# Substitutions in a minibinder against an EthD domain-containing protein

The target is an EthD domain-containing protein from Sphingobium sp. SA916.

Target sequence: MYVSLAFLKRNPNLTQQEFMDYWINVHAPMCRRILQPFGCRRYTATFPVASSAQATEGLGLDAVVQLAFDTKEQMEEALASPDFGVEERRKSSAHVFDLTAMRDMVGREHDALL

Starting binder sequence: MLERLAEEALAPHADDPRAREYLRLSRRYMRELDRTDDVFIMNRLMFAIENVAERVGLPDPIYRELSGALDEYWAEWRARRERRRR

Predicted starting complex, target first:
């Protein structure tokens, strides 16, 4: 599985709850429609819980977002597509995240339980 | 290329301090775009450029001009990528 991990901070204009609500209810449904035609296998956000928050608070992250595809080529086609560049998605991303602080990693996922 | 397109798009609004601040904060990211063909880096920089517009509170009429420049740049980037893949 080929994956992209985005390490994200929320837009400072949003509370943590507003950030989670917007991502789950507004941002992700829109992006799912853009990603599914390219064979996206997983589109997830991991939000810190209170008991693990000290590890992620030290890094200053509010979410880790994963995109997963069968191949690097499928992922590259999705991210290069016209629909991925539309104004609606760009504005939604800028509303929910502080994208100037974003970092990412692209890699191959190994599932040691399978 | 994006720096030129954005400066041209925002030139009619040069009197608005938010348009000037946008260009000042975004210029570094726009210059980095000219130095990459990696789609993941391209997307990160384009997102940062868009986020600056949100953070400075760019008014909708001014944002419309900018959005056109972003669309034009993105289309050119895709076309360049397709030529290299052939």
């Amino acid at each position: 599985m080929y994956v992209s991990l985005a390490f994200l901070k929320r837009n400072p204009n949003l509370t943590q709850q507003e950030f989670m609500d917007y991502w789950i209810n507004v941002h992700a449904p829109m992006c799912r429609r853009i990603l599914q035609p390219f064979g996206c296998r997983r589109y997830t956000a991991t939000f810190p819980v209170a008991s693990s928050a000290q590890a992620t608070e030290g890094l200053g992250l509010d979410a880790v977002v994963q995109l997963a595809f069968d191949t690097k080529e499928q992922m590259e086609e999705a991210l290069a597509s016209p629909d991925f560049g539309v104004e609606e998605r760009r504005k939604s991303s800028a509303h929910v995240f502080d994208l100037t602080a974003m970092r990412d990693m692209v890699g191959r996922e190994h599932d040691a339980l399978l | 290329m994006l720096e030129r397109l954005a400066e041209e798009a925002l030139a009619p609004h040069a009197d608005d301090p938010r348009a000037r601040e946008y260009l000042r904060l975004s210029r570094r990211y726009m210059r980095e775009l000219d130095r990459t063909d990696d789609v993941f880096i391209m997307n990160r920089l384009m997102f940062a450029i868009e986020n600056v517009a949100e953070r400075v509170g760019l008014p909708d009429p001014i944002y419309r001009e900018l959005s056109g420049a972003l669309d034009e740049y993105w289309a050119e980037w895709r076309a360049r990528r397709e030529r290299r893949r052939r």

All structures and binding effects described here are computed, not measured.

## Candidate 1: W77L

Binder W77, in helix 4, only grazes target A80. Replacing it with leucine is predicted to diminish binding, and the starting design remains the current lead. The complex cannot be modelled with confidence, and so marginal a contact does little to explain the loss.

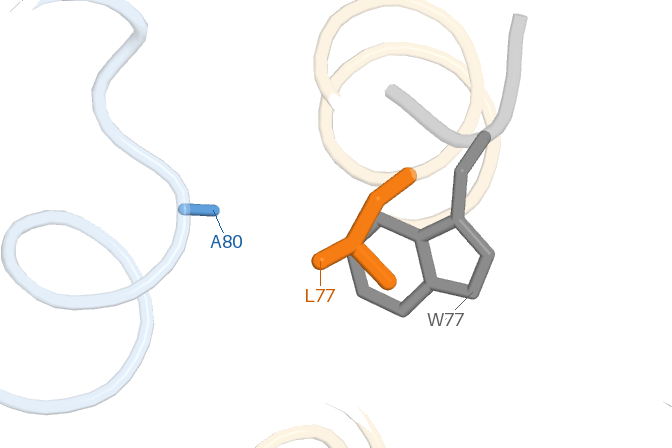
W77L near target A80, with the old side chain in gray, the new one in orange and target residues in blue. These views use one predicted model apiece and draw its polar contacts as dashes; the discussion ignores those that don't recur across predictions.

## Candidate 2: E54W

Binder E54, in helix 3, rests against target A94. With tryptophan here, predicted affinity is essentially unchanged, and the substitution is not kept. The ring reaches target P12 and T100, while binder N51 loses its hydrogen bonds to the backbone of target A94 and F97. The added packing may simply offset the lost bonds.

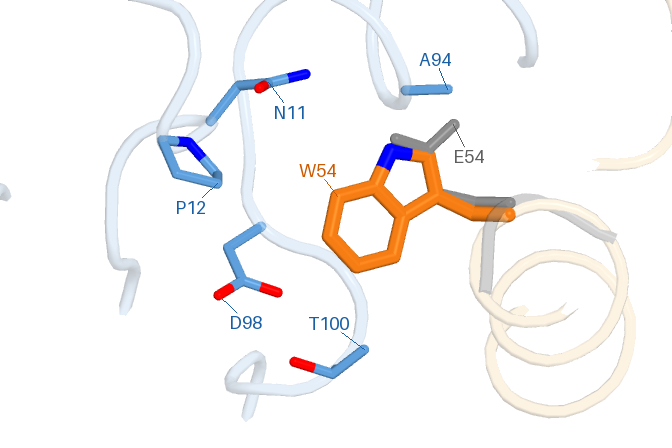
E54W with target P12, A94 and T100, the old binder superposed on the new pose.

## Candidate 3: E50D+W74Y

Binder E50, in helix 3, forms a salt bridge with target R90, and binder W74, in helix 4, lies against target A80 and G85. The predicted effect of the pair is neutral, so the lead stands. The shorter D50 preserves the salt bridge and Y74 now leans on target R90, suggesting that retaining both the charge and an aromatic ring is enough to hold the interface.

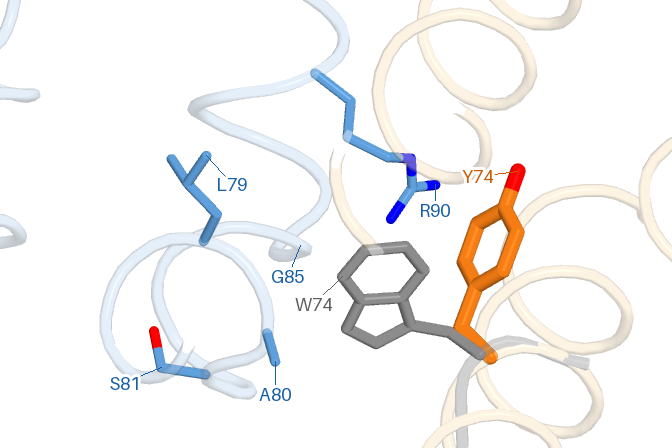
W74Y with target A80, G85 and R90.

## Candidate 4: E50R

This substitution reverses the charge of binder E50, the salt-bridge partner of target R90. It is predicted to impair binding severely and is discarded. No reliable binding mode emerges, probably because an attraction has become a repulsion between arginines.

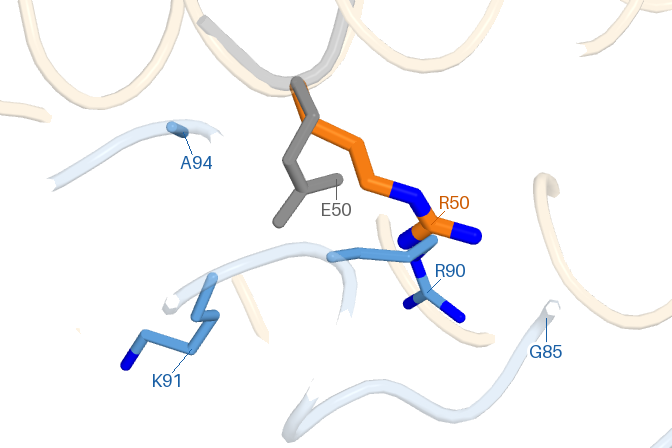
E50R superposed on the lead's pose, with target R90, K91 and A94.

## Candidate 5: R35A+W74R

Binder R35, in helix 2, has no consistent target contact, whereas binder W74 covers target A80 and G85. Predicted affinity is lower with both replaced, and neither change is adopted. The candidate's placement is uncertain, and the loss cannot be assigned to either substitution.

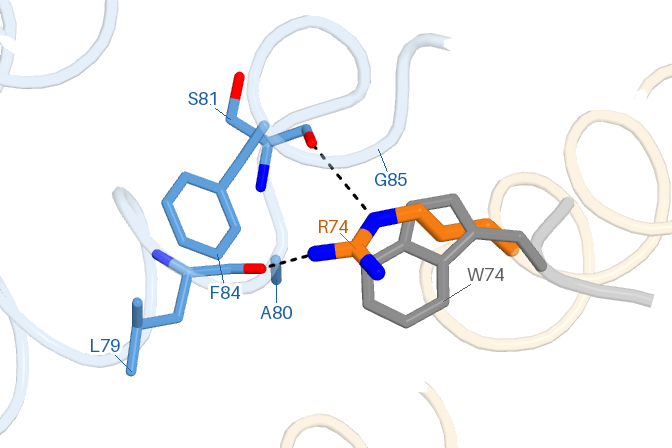
W74R with target A80, F84 and G85.

## Candidate 6: F40M+L70K

Binder F40, in helix 3, sits among target M75, E76, L79 and V106, and binder L70, in helix 4, lies against target R90. The predicted effect is negative, leaving the lead in place. There is no dependable model of the complex. Lysine could be repelled by target R90, although this pair alone cannot show which substitution matters.

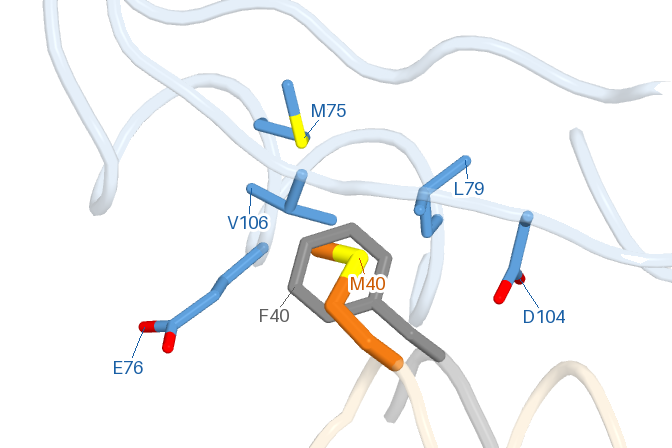
F40M with target M75, E76, L79 and V106.

## Candidate 7: D71E+R78L

In helix 4, binder D71 forms a salt bridge with target R90, and binder R78 touches target P82. Together the substitutions are predicted to diminish binding sharply, and they are dropped. The binder is not confidently placed. A longer acid might misalign the salt bridge, or leucine might suit the exposed rim poorly; the two are not separated here.

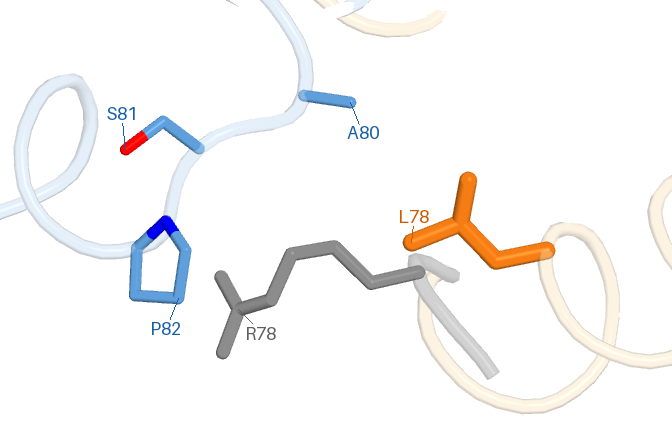
R78L with target A80, S81 and P82.

## Candidate 8: E54D

This substitution shortens binder E54, which contacts target A94, while keeping its charge. Predicted binding is about the same, and the lead is retained. D54 hydrogen-bonds to target N11, apparently an even trade for the earlier packing.

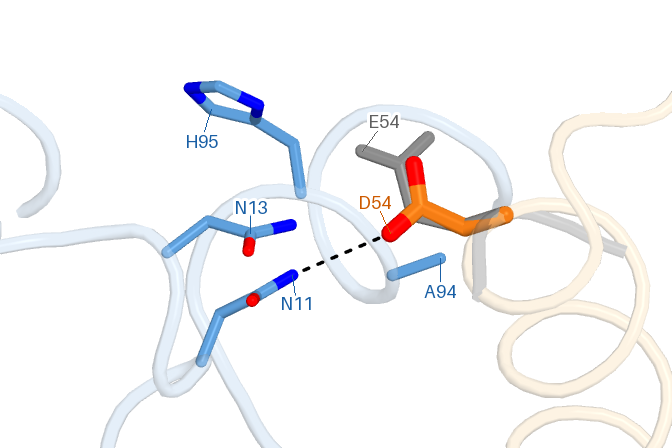
E54D with target N11 and A94.

## Candidate 9: F40M

Binder F40, which contacts target M75, E76, L79 and V106, is now replaced on its own. Predicted affinity hardly moves, and phenylalanine stays. Methionine still reaches target L79 and V106, which may be the essential part of this nonpolar contact. Its tolerance points to L70K as the likelier liability in candidate 6.

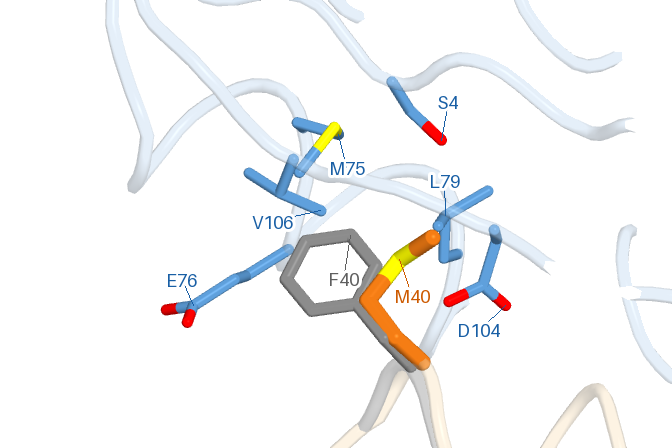
F40M with target M75, L79 and V106.

## Candidate 10: R64H

Binder R64, in helix 4, just brushes target E87. Histidine has no clear predicted effect and is not carried forward. It hydrogen-bonds to target E87, but binder N51 loses its bonds to the backbone of target A94 and F97, possibly cancelling any gain.

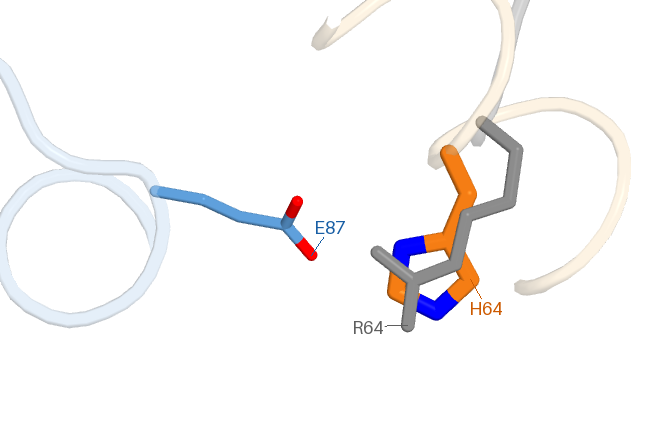
R64H beside target E87.

## Candidate 11: R44F+E50F

Binder R44, in helix 3, lightly contacts target M102 and D104, and binder E50 pairs with target R90. Phenylalanine at both positions is predicted to impair binding, so the lead is unchanged. The model gives no trustworthy arrangement. Losing the acid beside target R90 is a plausible cause, given candidate 4, but R44F may also contribute.

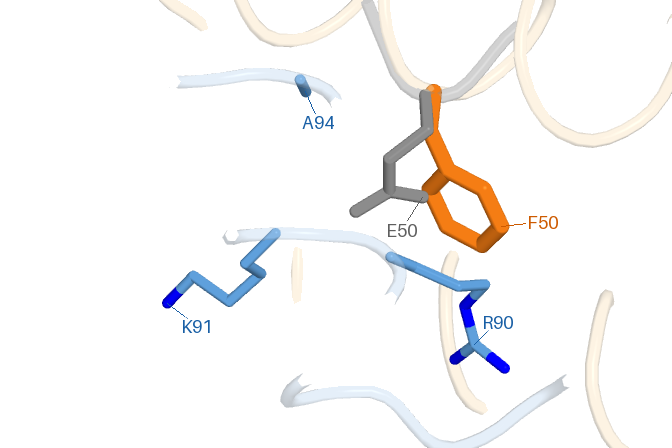
E50F with target R90, K91 and A94.

## Candidate 12: V52I+W74R

Binder V52, in helix 3, barely reaches target T100, and binder W74 rests on target A80 and G85. This pair is predicted to boost binding and becomes the current lead.

I52 still only skims target T100, while R74 touches target G85 and lies near the like-charged target R89. Elsewhere, binder E50 gains a salt bridge with target R89, binder F47 reaches target M102, and binder N51 exchanges a backbone hydrogen bond to target A94 for one to target L99. A slight reseating of helix 3 may underlie the gain. Since W74R also appeared in the unfavorable candidate 5, and neither substitution is tested alone, the credit belongs to the pair.

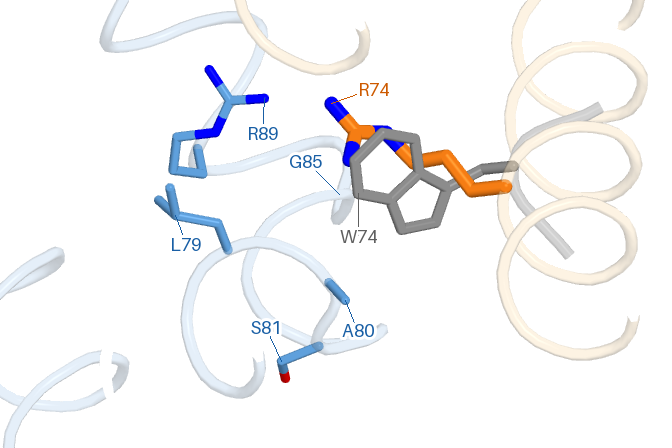
W74R with target A80, G85 and R89.

## Candidate 13: R81W

Binder R81, in helix 4, forms salt bridges with target E76 and E77. With tryptophan, predicted affinity is higher, and R81W joins the current lead. The ring lies across target E76, E77 and A80, and binder R78 shifts from target P82 to A80. Exposed salt bridges often contribute little because water competes for the charges, so covering alanine and the glutamates' nonpolar stems is probably worth more.

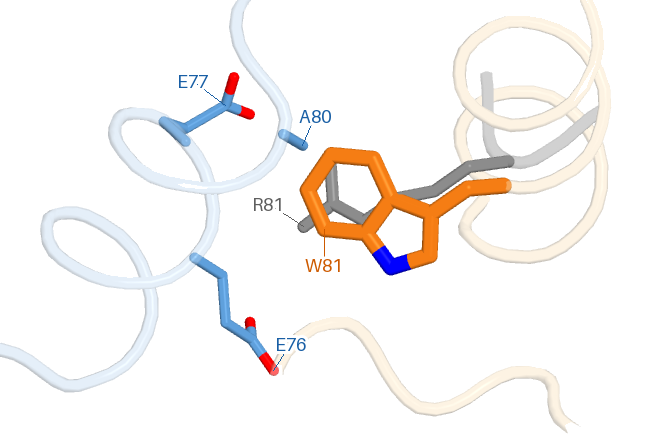
R81W with target E76, E77 and A80.

## Candidate 14: F40H

In the current lead, binder F40 contacts target K72, M75, E76, L79 and V106. Histidine leaves predicted binding roughly level and is not adopted. The smaller ring keeps target M75, L79 and V106, while binder R74 gains hydrogen bonds to the backbone of target L79 and S81. As with methionine, covering target L79 and V106 appears sufficient.

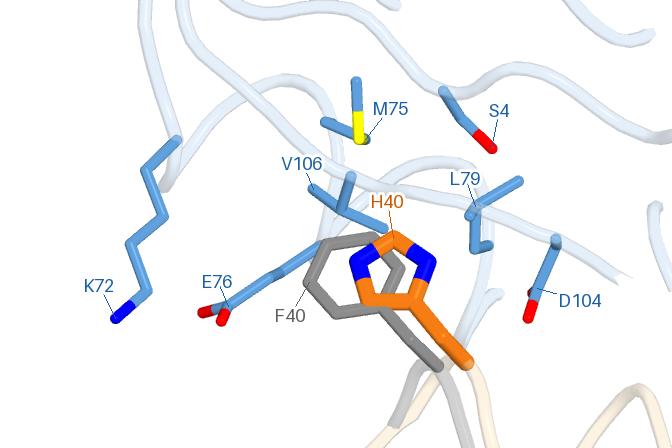
F40H with target M75, L79 and V106.

## Candidate 15: D71T

Threonine replaces binder D71, a salt-bridge partner of target R90. The predicted effect is strongly negative, and aspartate is retained. No confident complex is obtained. Removing the charge probably weakens the hold on target R90, and threonine's branched side chain is also a poor helix former.

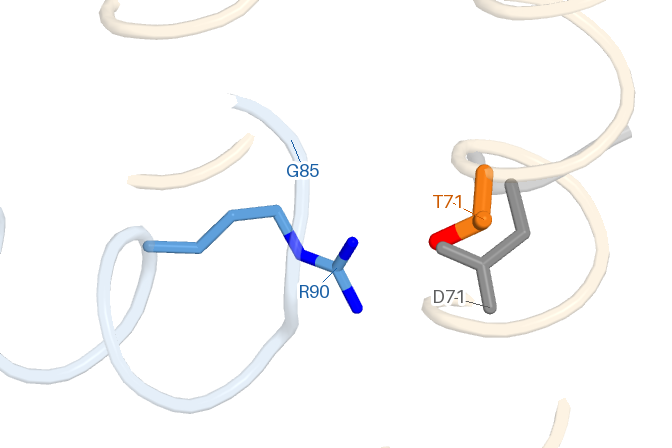
D71T superposed on the lead's pose, with target G85 and R90.

## Candidate 16: A48I

Binder A48, in helix 3, sits against target T100. Isoleucine is predicted to improve binding and is carried into the current lead. It contacts the same threonine, and binder E54 gains packing against target R90. The larger nonpolar side chain likely fills space that alanine left open.

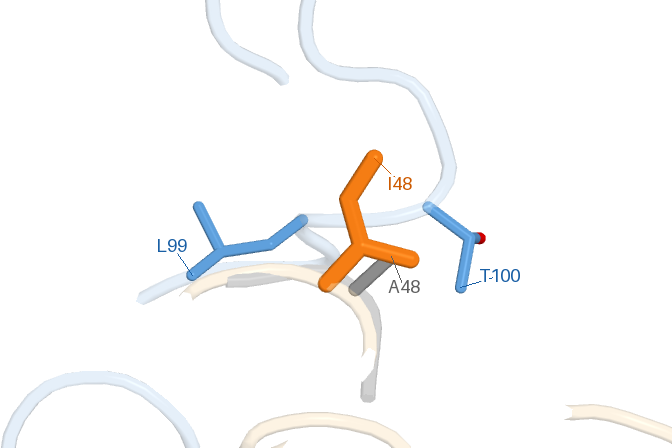
A48I with target L99 and T100.

## Candidate 17: D71T

The same substitution is now made in the lead containing I48, where binder D71 still pairs with target R90. Predicted affinity is lower, and the lead stands. This time a complex is modelled, with T71 hydrogen-bonded to target R90, but binder I52 loses target T100 and binder N43 no longer packs against target L79. A neutral hydroxyl seems an inadequate replacement for the carboxylate in either background.

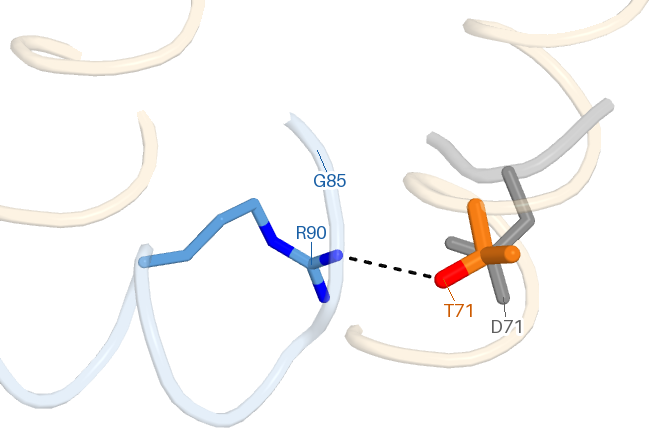
D71T with target G85 and R90.

## Candidate 18: E54Y

Binder E54 now lies against target R90, K91 and A94 and forms a salt bridge with K91. Tyrosine is predicted to diminish binding greatly and is rejected. It keeps target A94 and hydrogen-bonds to target N11, but the K91 salt bridge is gone, as are the contacts of binder E50 with target R89 and binder I48 with target T100. Tryptophan and aspartate were tolerated in the starting design, where E54 lacked that bridge, so the glutamate probably became important as the interface changed.

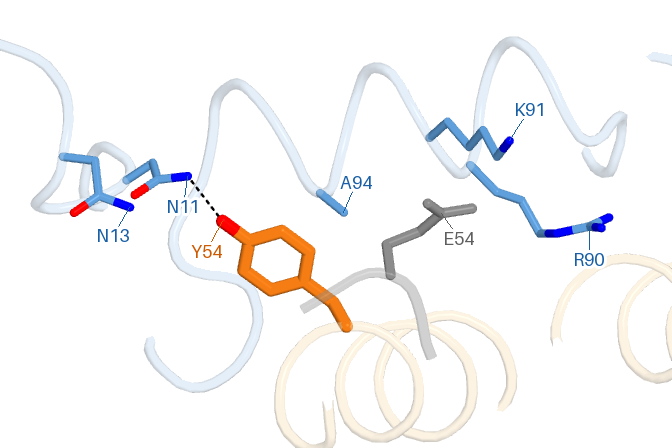
E54Y with target N11, R90, K91 and A94.

## Candidate 19: L70T

Binder L70 lies along the side chain of target R90. Threonine is predicted to impair binding, and leucine stays. T70 still touches target R90, but binder F47 loses target F84 and binder F40 loses target K72. A smaller, more polar residue probably supports the arginine less well and lets the binder shift.

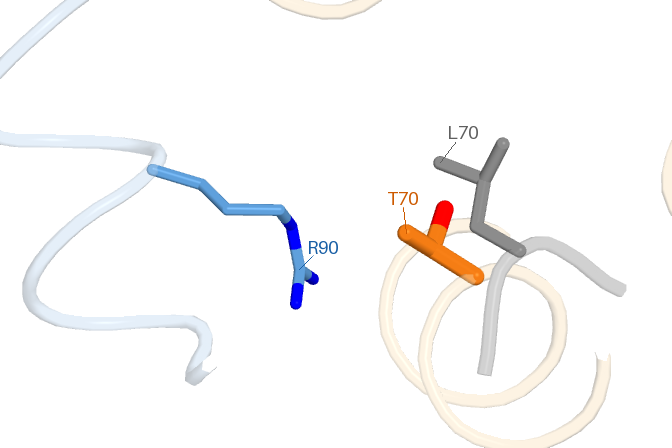
L70T beside target R90.

## A48I+V52I+W74R+R81W

The best design is candidate 16, which carries these four substitutions. Its predicted affinity is far higher than that of the starting design, and its interface is modelled with confidence.

Final binder sequence: MLERLAEEALAPHADDPRAREYLRLSRRYMRELDRTDDVFIMNRLMFIIENIAERVGLPDPIYRELSGALDEYRAEWRARWERRRR

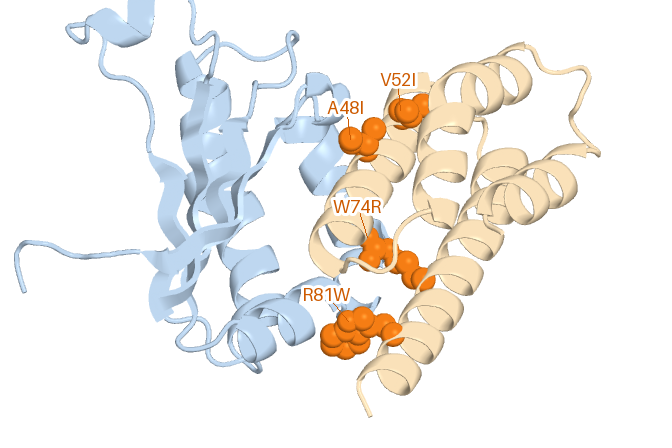
The final complex, with the target in pale blue, the binder in pale orange and the side chains that differ from the start as orange spheres.

## What the predictions favor

Binder helices 3 and 4 carry the interface, and the clearest predicted preference is for acids around the target's basic patch of R89, R90 and K91. The predictions favor aspartate at binder position 71, an acid at 50 and, in the final setting, glutamate at 54. Leucine at binder position 70 supplies nonpolar support for target R90.

Nonpolar coverage is favored on either side of this patch: isoleucine at binder position 48 against target T100, and tryptophan at 81 over target E76, E77 and A80. Binder position 40 needs to cover target L79 and V106, which phenylalanine, methionine and histidine all do. Binder I52 and R74 are supported only as a pair. Binder F47, against target F84, L99 and M102, and binder N43 and N51, which hydrogen-bond to the target backbone, are central in the model but were never varied.

The predictions argue against a positive charge at binder position 50, threonine at 70 or 71, tyrosine at 54 once the bridge to target K91 has formed, and leucine in place of binder W77. A new hydrogen bond is not in itself a predicted gain, particularly when it replaces a salt bridge to the basic patch.